# Designing an antibody Fv against a Campylobacter chemotaxis protein

The target is a chemotaxis protein, possibly a single domain of it, from an unclassified Campylobacter.

Target sequence: MDNNLLQQNDEHIVRALEKINSAIKNFIDMSKDEPKFKEYYIELTSIGQEIFKLHEKFHSEFKELGDCKEKFYGKCDKTTLA

Starting Fv, with each chain numbered sequentially: VH: QVQLVQSGAEVKKPGASVKVSCKASGYNFTSYDISWVRQAPGQGLEWMGVIKKDGSTDYAQKLQGRVTMTTDTSTSTAYMELRSLRSDDTAVYYCARIRPYRMDVWGQGTTVTVSS VL: DIQMTQSPSSLSASVGDRVTITCRASEDIAFLVSWYQQKPGKAPKLLIYAANFLQTGVPSRFSGSGSGTDFTLTISSLQPEDFATYYCQQSLSGYTFGQGTKLEIK

The two are predicted to dock like this:
């Protein structure tokens, strides 16, 4: 398994979640003046939760490589822990 | 093994400044934001602000103008400086690593006492 | 700033009880709430994030629910080690905390 690609994909997913959060915040703010924007952040919330579920599934599946989950992003030593 | 280790306790007089350090280890420091949270004796948690991985900051409105958050990526260390200290700044100060939607790793806390 | 209001402020309960703590945001925060446990003299510990996801290593008796403005933390069968103070925290705009709920042994 290429740990550089795993780290890159995780960082891409994290960045996507950050952007979705920013969009949710903006639509909530816009909906204060224009209520039609409420449906956009409601739908984005659902999409964000699904992406978040996928991200957590990705992490849980790599837990079987040892207790490296917290260090996955560059310093994880998938050593030899029994 | 992911750790945030903070500097030691501080005793200050009103009007002084304090700078607390938070050294990270066990993860890629430049990939995550760092937030600071304080807790006065017997009180709840109070968010102070965040320094983002790109170096930009967002401070709690109450502290705007009195707080500065910085990082030194060469030492994987975050800093929080609070100026013009008052007695109600007496608190335990925590740093925490931000992951999407959570503060998952916390420092041990730094007690800052402000007394005349 | 978004205000987070917890209820109740304190709660007495017995081992084995089901406990529910609520948190209300002053504006819609979608699913962007997390829950923390804090014991005296210790840093807070993350329990739940994104409203209903359980942090690794947290017992399954803890659960979270809610979206929008109303959120709950539930402990399905209270254990002796669960007596602590609990905080909710929003992460939509900044990272503001509720005022805390102290859970005490009855």
């Amino acid at each position: 398994m290429d740990n550089n690609l795993l780290q890159q994909n995780d960082e891409h997913i994290v960045r996507a979640l950050e952007k979705i959060n920013s969009a949710i915040k903006n639509f909530i703010d816009m909906s204060k003046d224009e209520p039609k924007f409420k449906e956009y952040y409601i739908e984005l919330t659902s999409i964000g939760q699904e992406i978040f579920k996928l991200h957590e599934k990705f992490h849980s599946e790599f837990k079987e490589l040892g207790d490296c989950k917290e260090k996955f992003y560059g310093k994880c030593d998938k050593t030899t822990l029994a | 093994q992911v750790q945030l280790v903070q500097s030691g306790a501080e005793v200050k007089k009103p009007g002084a400044s304090v700078k607390v350090s938070c050294k990270a280890s066990g993860y890629n420091f430049t990939s995550y934001d760092i937030s600071w949270v304080r807790q006065a004796p017997g009180q709840g948690l109070e968010w102070m602000g965040v320094i983002k991985k790109d170096g930009s900051t967002d401070y709690a409105q109450k502290l705007q103008g009195r707080v500065t958050m910085t990082t030194d990526t060469s030492t994987s260390t975050a800093y929080m400086e609070l100026r013009s200290l008052r007695s109600d700044d007496t608190a335990v100060y925590y740093c925490a690593r931000i992951r999407p939607y959570r503060m998952d790793v916390w420092g041990q806390g730094t007690t800052v006492t402000v007394s005349s | 700033d978004i205000q987070m209001t917890q209820s109740p402020s304190s709660l007495s309960a017995s081992v084995g009880d089901r406990v529910t703590i609520t948190c209300r945001a002053s504006e819609d925060i979608a699913f962007l709430v997390s829950w923390y446990q804090q014991k005296p003299g210790k840093a807070p510990k993350l329990l739940i994030y994104a409203a209903n996801f359980l942090q690794t290593g947290v017992p399954s008796r803890f659960s979270g629910s809610g979206s929008g403005t109303d959120f709950t933390l539930t402990i399905s069968s209270l254990q002796p080690e669960d007596f602590a103070t609990y905080y909710c925290q929003q992460s939509l705009s900044g990272y503001t905390f509720g005022q805390g709920t102290k859970l005490e042994i009855k």

Every structure and binding effect described here is predicted by computation, not measured.

## Design 1

The light chain receives Ser91→Arg and Ser93→Thr. Neither serine has assignable contacts, because the starting Fv cannot be placed reliably on the target. The design ranks about level with the start, which remains the incumbent. Thr93 rests against target Lys25, while Arg91 finds no consistent partner.

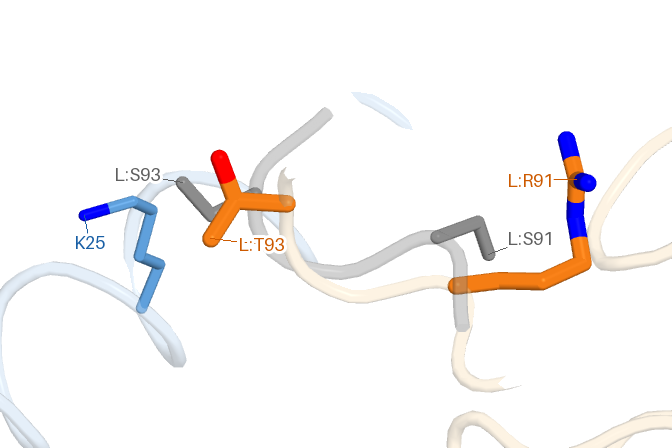
Light Ser91→Arg and Ser93→Thr with target Lys25; close-ups show old side chains in gray, new ones in orange and target residues in blue. These views use one predicted model apiece and draw its polar contacts as dashes; the text counts only contacts that most of the models share.

## Design 2

Light Phe31→Trp is paired with light Ser91→Asn, both at positions with no established contacts. The score is essentially unchanged, and neither swap is kept. Trp31 lies across target Thr45, Gly48, Gln49 and Phe52 and hydrogen-bonds to the Thr45 backbone, while Asn91 grazes target Asn21.

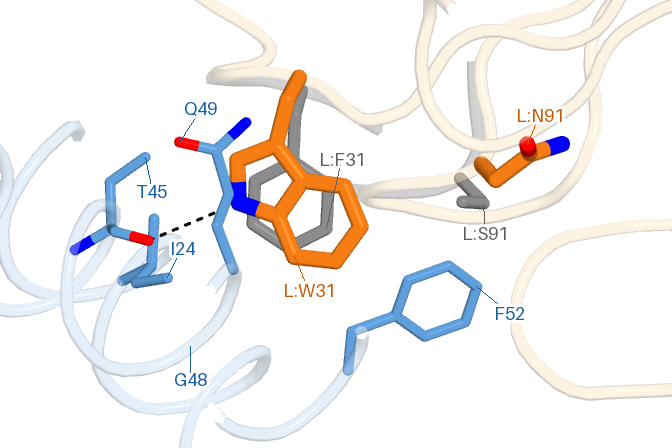
Light Phe31→Trp and Ser91→Asn with target Thr45, Gly48, Gln49 and Phe52.

## Design 3

Light Ser91→Asn now accompanies light Phe31→Gln, again on the unplaced starting Fv. This design ranks lower, and its pose is uncertain. It differs from Design 2 only at position 31, suggesting that a broad aromatic ring suits that site better than a flexible amide.

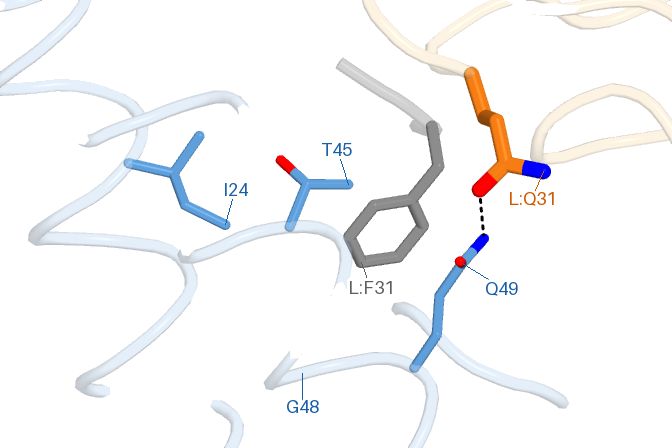
Light Phe31→Gln with target Ile24, Thr45, Gly48 and Gln49.

## Design 4

The swaps are light Tyr49→Phe in the framework and light Phe53→Pro in CDR-L2, neither with known contacts. The result is inferior by the score. Proline might distort the loop, but without a dependable pose the cause stays open.

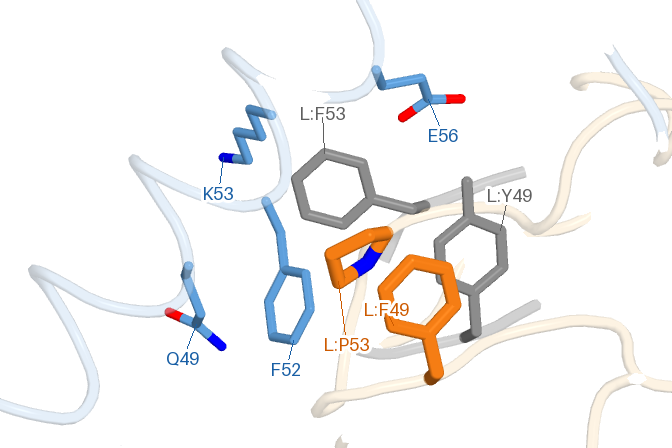
Light Tyr49→Phe and Phe53→Pro with target Gln49, Phe52, Lys53 and Glu56.

## Design 5

Heavy Arg97→Ser and light Leu32→Phe alter CDR-H3 and CDR-L1, where the original partners are unknown. The ranking hardly moves, and the Fv still finds no definite place on the target.

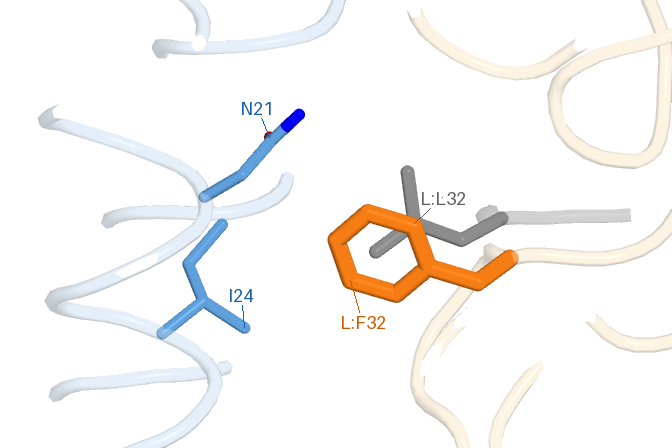
Light Leu32→Phe with target Asn21 and Ile24.

## Design 6

Heavy Asn28→Phe joins light Thr56→Ser; neither old residue has a defined contact. The design roughly ties with the start, which stays the incumbent. Its placement is too doubtful to interpret.

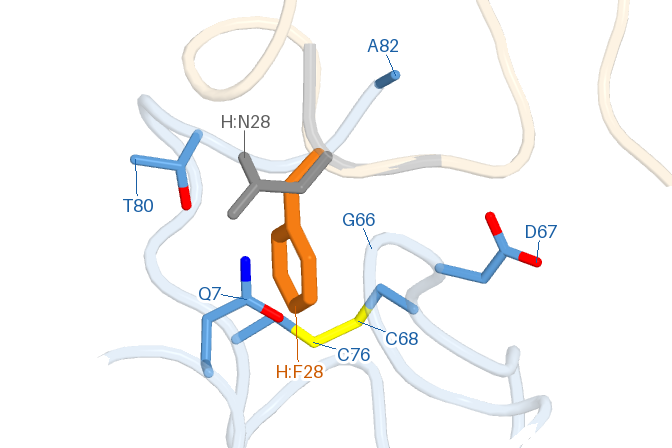
Heavy Asn28→Phe with target Gln7, Asp67 and Cys68, the old binder overlaid on the new pose.

## Design 7

Light Ala30→Pro in CDR-L1 comes with light Phe53→Tyr in CDR-L2, both at sites without assigned partners. The design ranks far higher and becomes the incumbent.

The Fv now has a defined pose, with Pro30 against target Ile28 and Thr45 and Tyr53 against target Phe52. Proline may stiffen its loop while covering nonpolar helix surface, and tyrosine keeps an aromatic ring while adding a hydroxyl. Their separate contributions are unknown.

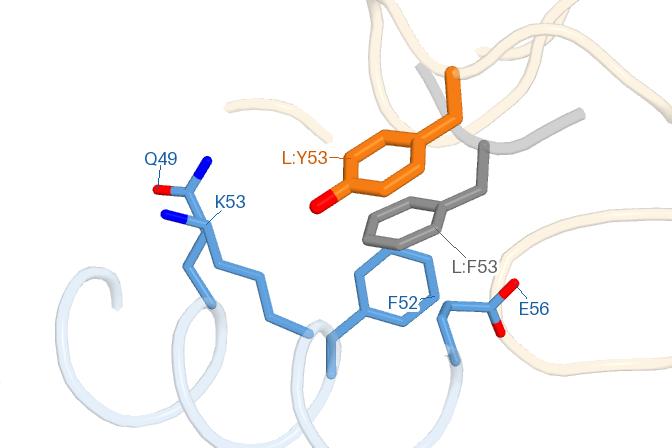
Light Phe53→Tyr with target Gln49, Phe52, Lys53 and Glu56.

## Design 8

Heavy Tyr101→Met replaces a ring that touches target Phe52, and light Pro30→Lys replaces the residue on target Ile28 and Thr45. The design is far inferior by the score, and the pose becomes uncertain again. Both swaps trade a rigid ring for a flexible chain, and lysine brings charge to a largely nonpolar patch. Either could be responsible.

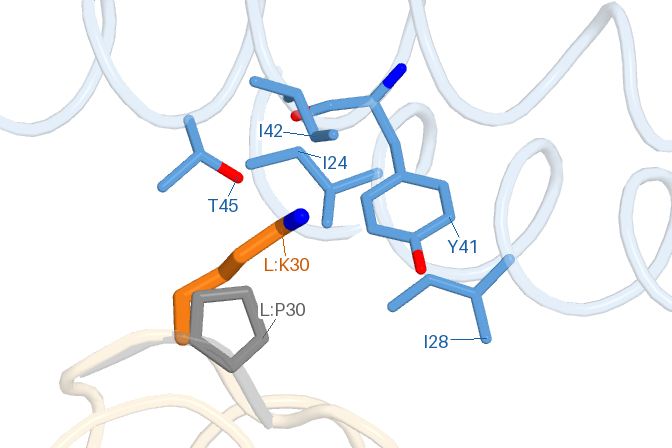
Light Pro30→Lys with target Ile24, Ile28 and Thr45, the variant overlaid on the earlier pose.

## Design 9

Heavy Arg102→Gln is combined with light Leu32→Ile. The arginine forms a salt bridge with target Glu56, and the leucine only brushes target Asn21. This pair ranks below the incumbent.

Gln102 has no stable contact, while Ile32 brushes Asn21 as before. Heavy Arg99 takes up a salt bridge with Glu56 but stops packing on target His59. Losing the charge at 102 is the likelier cause, though it is not tested alone.

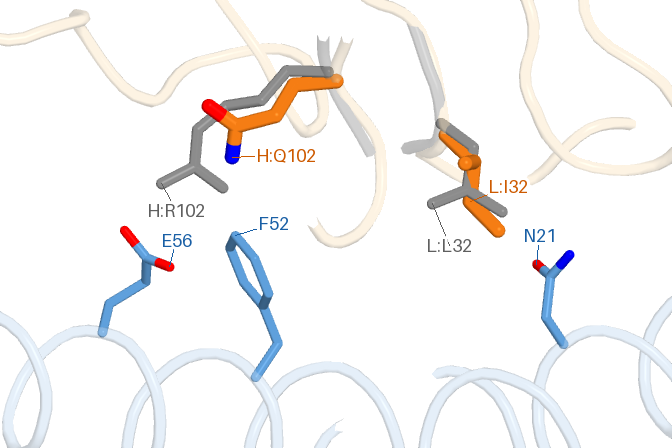
Heavy Arg102→Gln and light Leu32→Ile with target Asn21, Phe52 and Glu56.

## Design 10

Light Phe31→Trp enlarges a ring lying on target Thr45 and Gln49, and light Leu32→Pro changes its neighbor, which skims target Asn21. Superior by the score, this design becomes the incumbent.

Trp31 keeps the same partners, and Pro32 makes no lasting contact. Heavy Tyr32 gains packing and a hydrogen bond with target His59, and heavy Asp33 gains a salt bridge with target Arg15. Hydrogen bonds from light Tyr49 to target Glu56 and from the light Ser91 backbone to Asn21 disappear. The reshaped loop may seat the heavy chain better. Trp31 brought no gain in Design 2, so context probably matters.

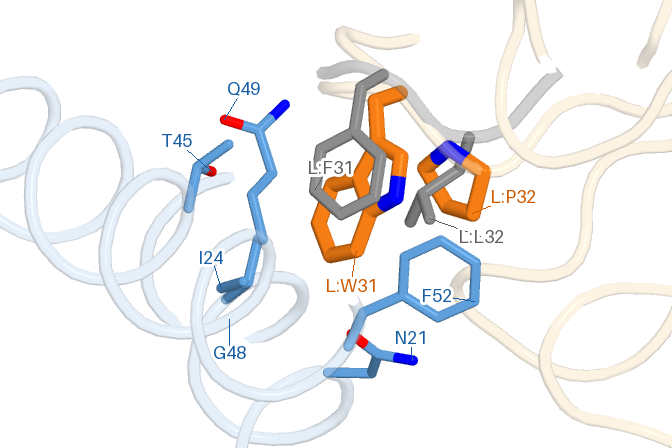
Light Phe31→Trp and Leu32→Pro with target Asn21, Thr45, Gln49 and Phe52.

## Design 11

The light chain takes Ala50→Asp and Ser93→Leu, where alanine touches target Phe52 and serine touches target Lys25. The design falls far lower in the ranking.

Both contacts persist, Asp50 adds a hydrogen bond to target Gln49, and light Ile29 reaches target Tyr41. However, heavy Tyr32 loses its hold on target His59. A carboxylate pressed against Phe52 may pay more to shed water than one hydrogen bond returns, although Leu93 could also contribute.

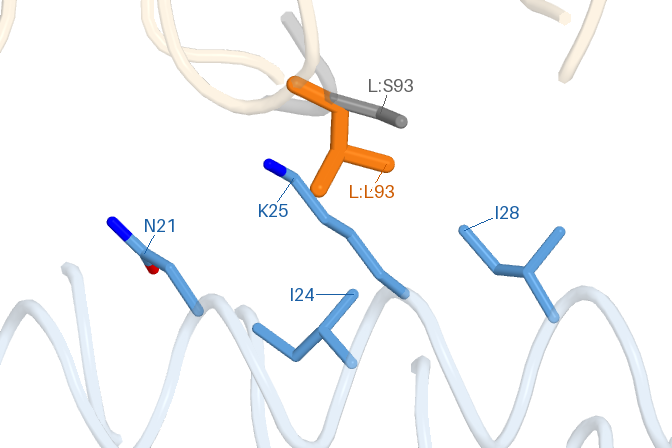
Light Ser93→Leu with target Asn21, Ile24, Lys25 and Ile28, the old binder overlaid on the new pose.

## Design 12

The swaps are light Asp28→Gln and Leu92→Met. Asp28 packs against target Ile28 and Tyr41 and hydrogen-bonds to the latter; Leu92 sits on target Asn21 and Ile24. The score barely changes, so the incumbent stays.

The pose shifts, with Gln28 keeping only Ile28 and Met92 also reaching target Lys25. Light Glu27 loses its salt bridge to target Lys32, while heavy Arg99 gains a hydrogen bond to target His59. Gains and losses apparently cancel.

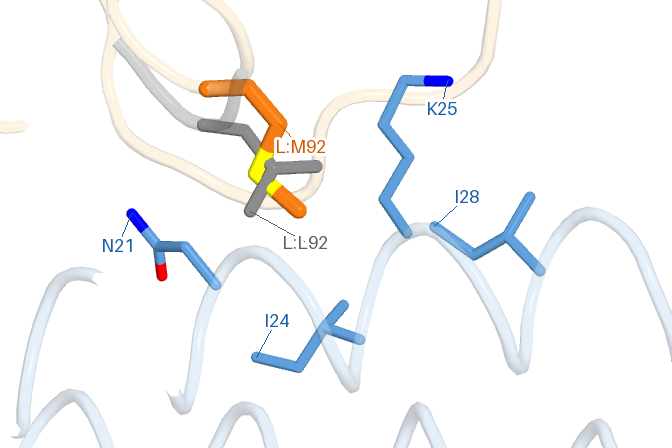
Light Leu92→Met with target Asn21, Ile24, Lys25 and Ile28.

## Design 13

Heavy Lys53→Ser replaces a residue salt-bridged to target Glu11, and light Ser93→Asp changes one resting on target Lys25. The design ranks higher and takes over as the incumbent.

Ser53 hydrogen-bonds to both Glu11 and target Arg15, and heavy Asn28 gains contacts with target Asp67 and Lys71. A small neutral side chain may suit these opposite charges better than lysine does. Asp93 packs on Lys25, where its charge could help, though no salt bridge appears. Neither swap can be credited alone.

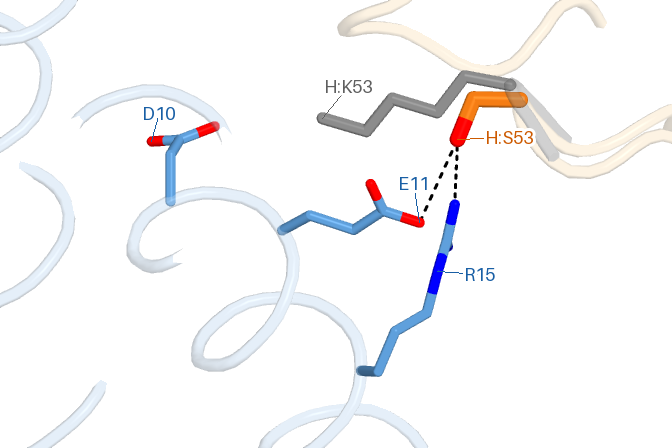
Heavy Lys53→Ser with target Asp10, Glu11 and Arg15.

## Design 14

Light Tyr49→Ala shortens a side chain lying on target Phe52, and light Leu92→Ile moves the branch point of one covering target Asn21, Ile24 and Lys25. By the score, the result is far inferior.

Ala49 scarcely reaches Phe52, and Ile92 loses Asn21. The pose shifts, giving heavy CDR-H3 new contacts but separating heavy Asn28 from target Asp67 and Lys71. Uncovering Phe52 is a plausible cause, as is a poorer fit at 92.

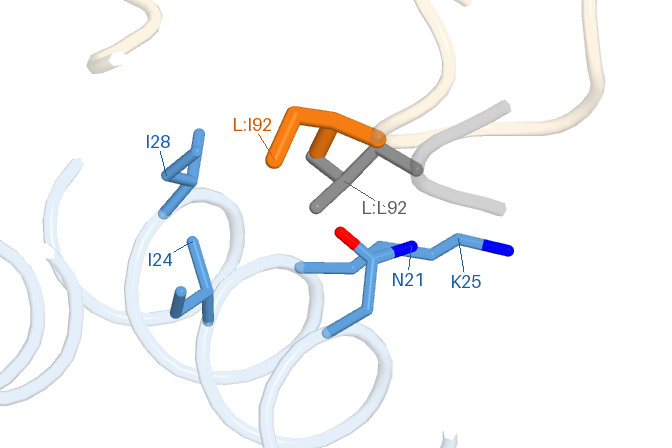
Light Leu92→Ile with target Asn21, Ile24, Lys25 and Ile28.

## Design 15

Heavy Thr30→Gln and Tyr32→Lys change CDR-H1. Thr30 hydrogen-bonds to target Gln7, while Tyr32 packs on and hydrogen-bonds to target His59. The design ranks about even with the incumbent and is not kept.

Gln30 has no steady partner, and Lys32 only grazes His59 and target Leu65. Heavy Asn28 loses target Asp67 and Lys71, but heavy Val2 and Tyr27 meet Asp67, and heavy Gly26 forms a backbone hydrogen bond with target Cys68. These contacts may compensate.

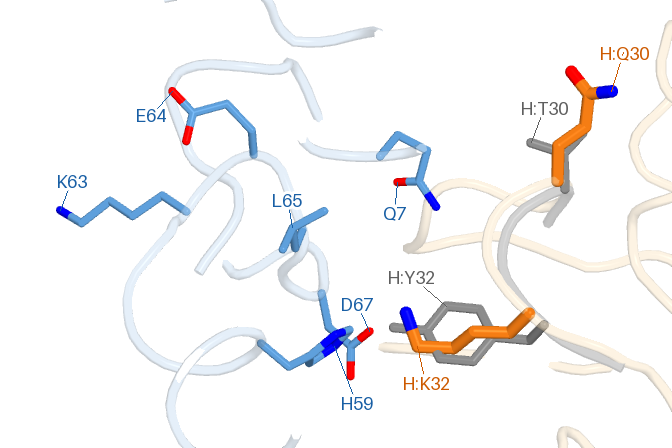
Heavy Thr30→Gln and Tyr32→Lys with target Gln7, His59, Leu65 and Asp67.

## What the target wants from a binder

The best overall is Design 13, which ranks far above the start and has a confidently predicted interface. It carries light Ala30→Pro, Phe31→Trp, Leu32→Pro, Phe53→Tyr and Ser93→Asp, plus heavy Lys53→Ser.

Final sequence: VH: QVQLVQSGAEVKKPGASVKVSCKASGYNFTSYDISWVRQAPGQGLEWMGVIKSDGSTDYAQKLQGRVTMTTDTSTSTAYMELRSLRSDDTAVYYCARIRPYRMDVWGQGTTVTVSS VL: DIQMTQSPSSLSASVGDRVTITCRASEDIPWPVSWYQQKPGKAPKLLIYAANYLQTGVPSRFSGSGSGTDFTLTISSLQPEDFATYYCQQSLDGYTFGQGTKLEIK

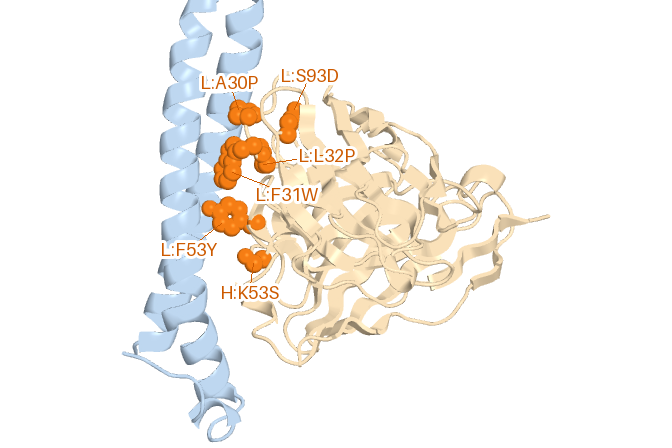
The final complex, with the target in pale blue, the binder in pale orange and side chains that differ from the start as orange spheres.

The predictions favor surrounding target Phe52 with rings and nonpolar side chains: light Trp31, Tyr49, Ala50 and Tyr53, and heavy Pro100 and Tyr101. Nearby, they favor compact light Pro30 on target Ile24, Ile28 and Thr45, with light Pro32 in the same loop and an aliphatic side chain such as light Leu92 on target Asn21, Ile24 and Lys25.

Around this core, the modelled interface uses matched polar groups. Heavy Arg99 and Arg102 pair with target Glu56, heavy Asp33 with target Arg15, and small heavy Ser53 with target Glu11 and Arg15. Light Asp93 lies against target Lys25. The CDR-H1 contacts with target Gln7 and His59 appear more replaceable.

The predictions disfavor designs that strip rings from around target Phe52, put charge at light 30 or 50, or remove the charge at heavy 102. Each warning comes from paired swaps, so it is an inference about the individual position.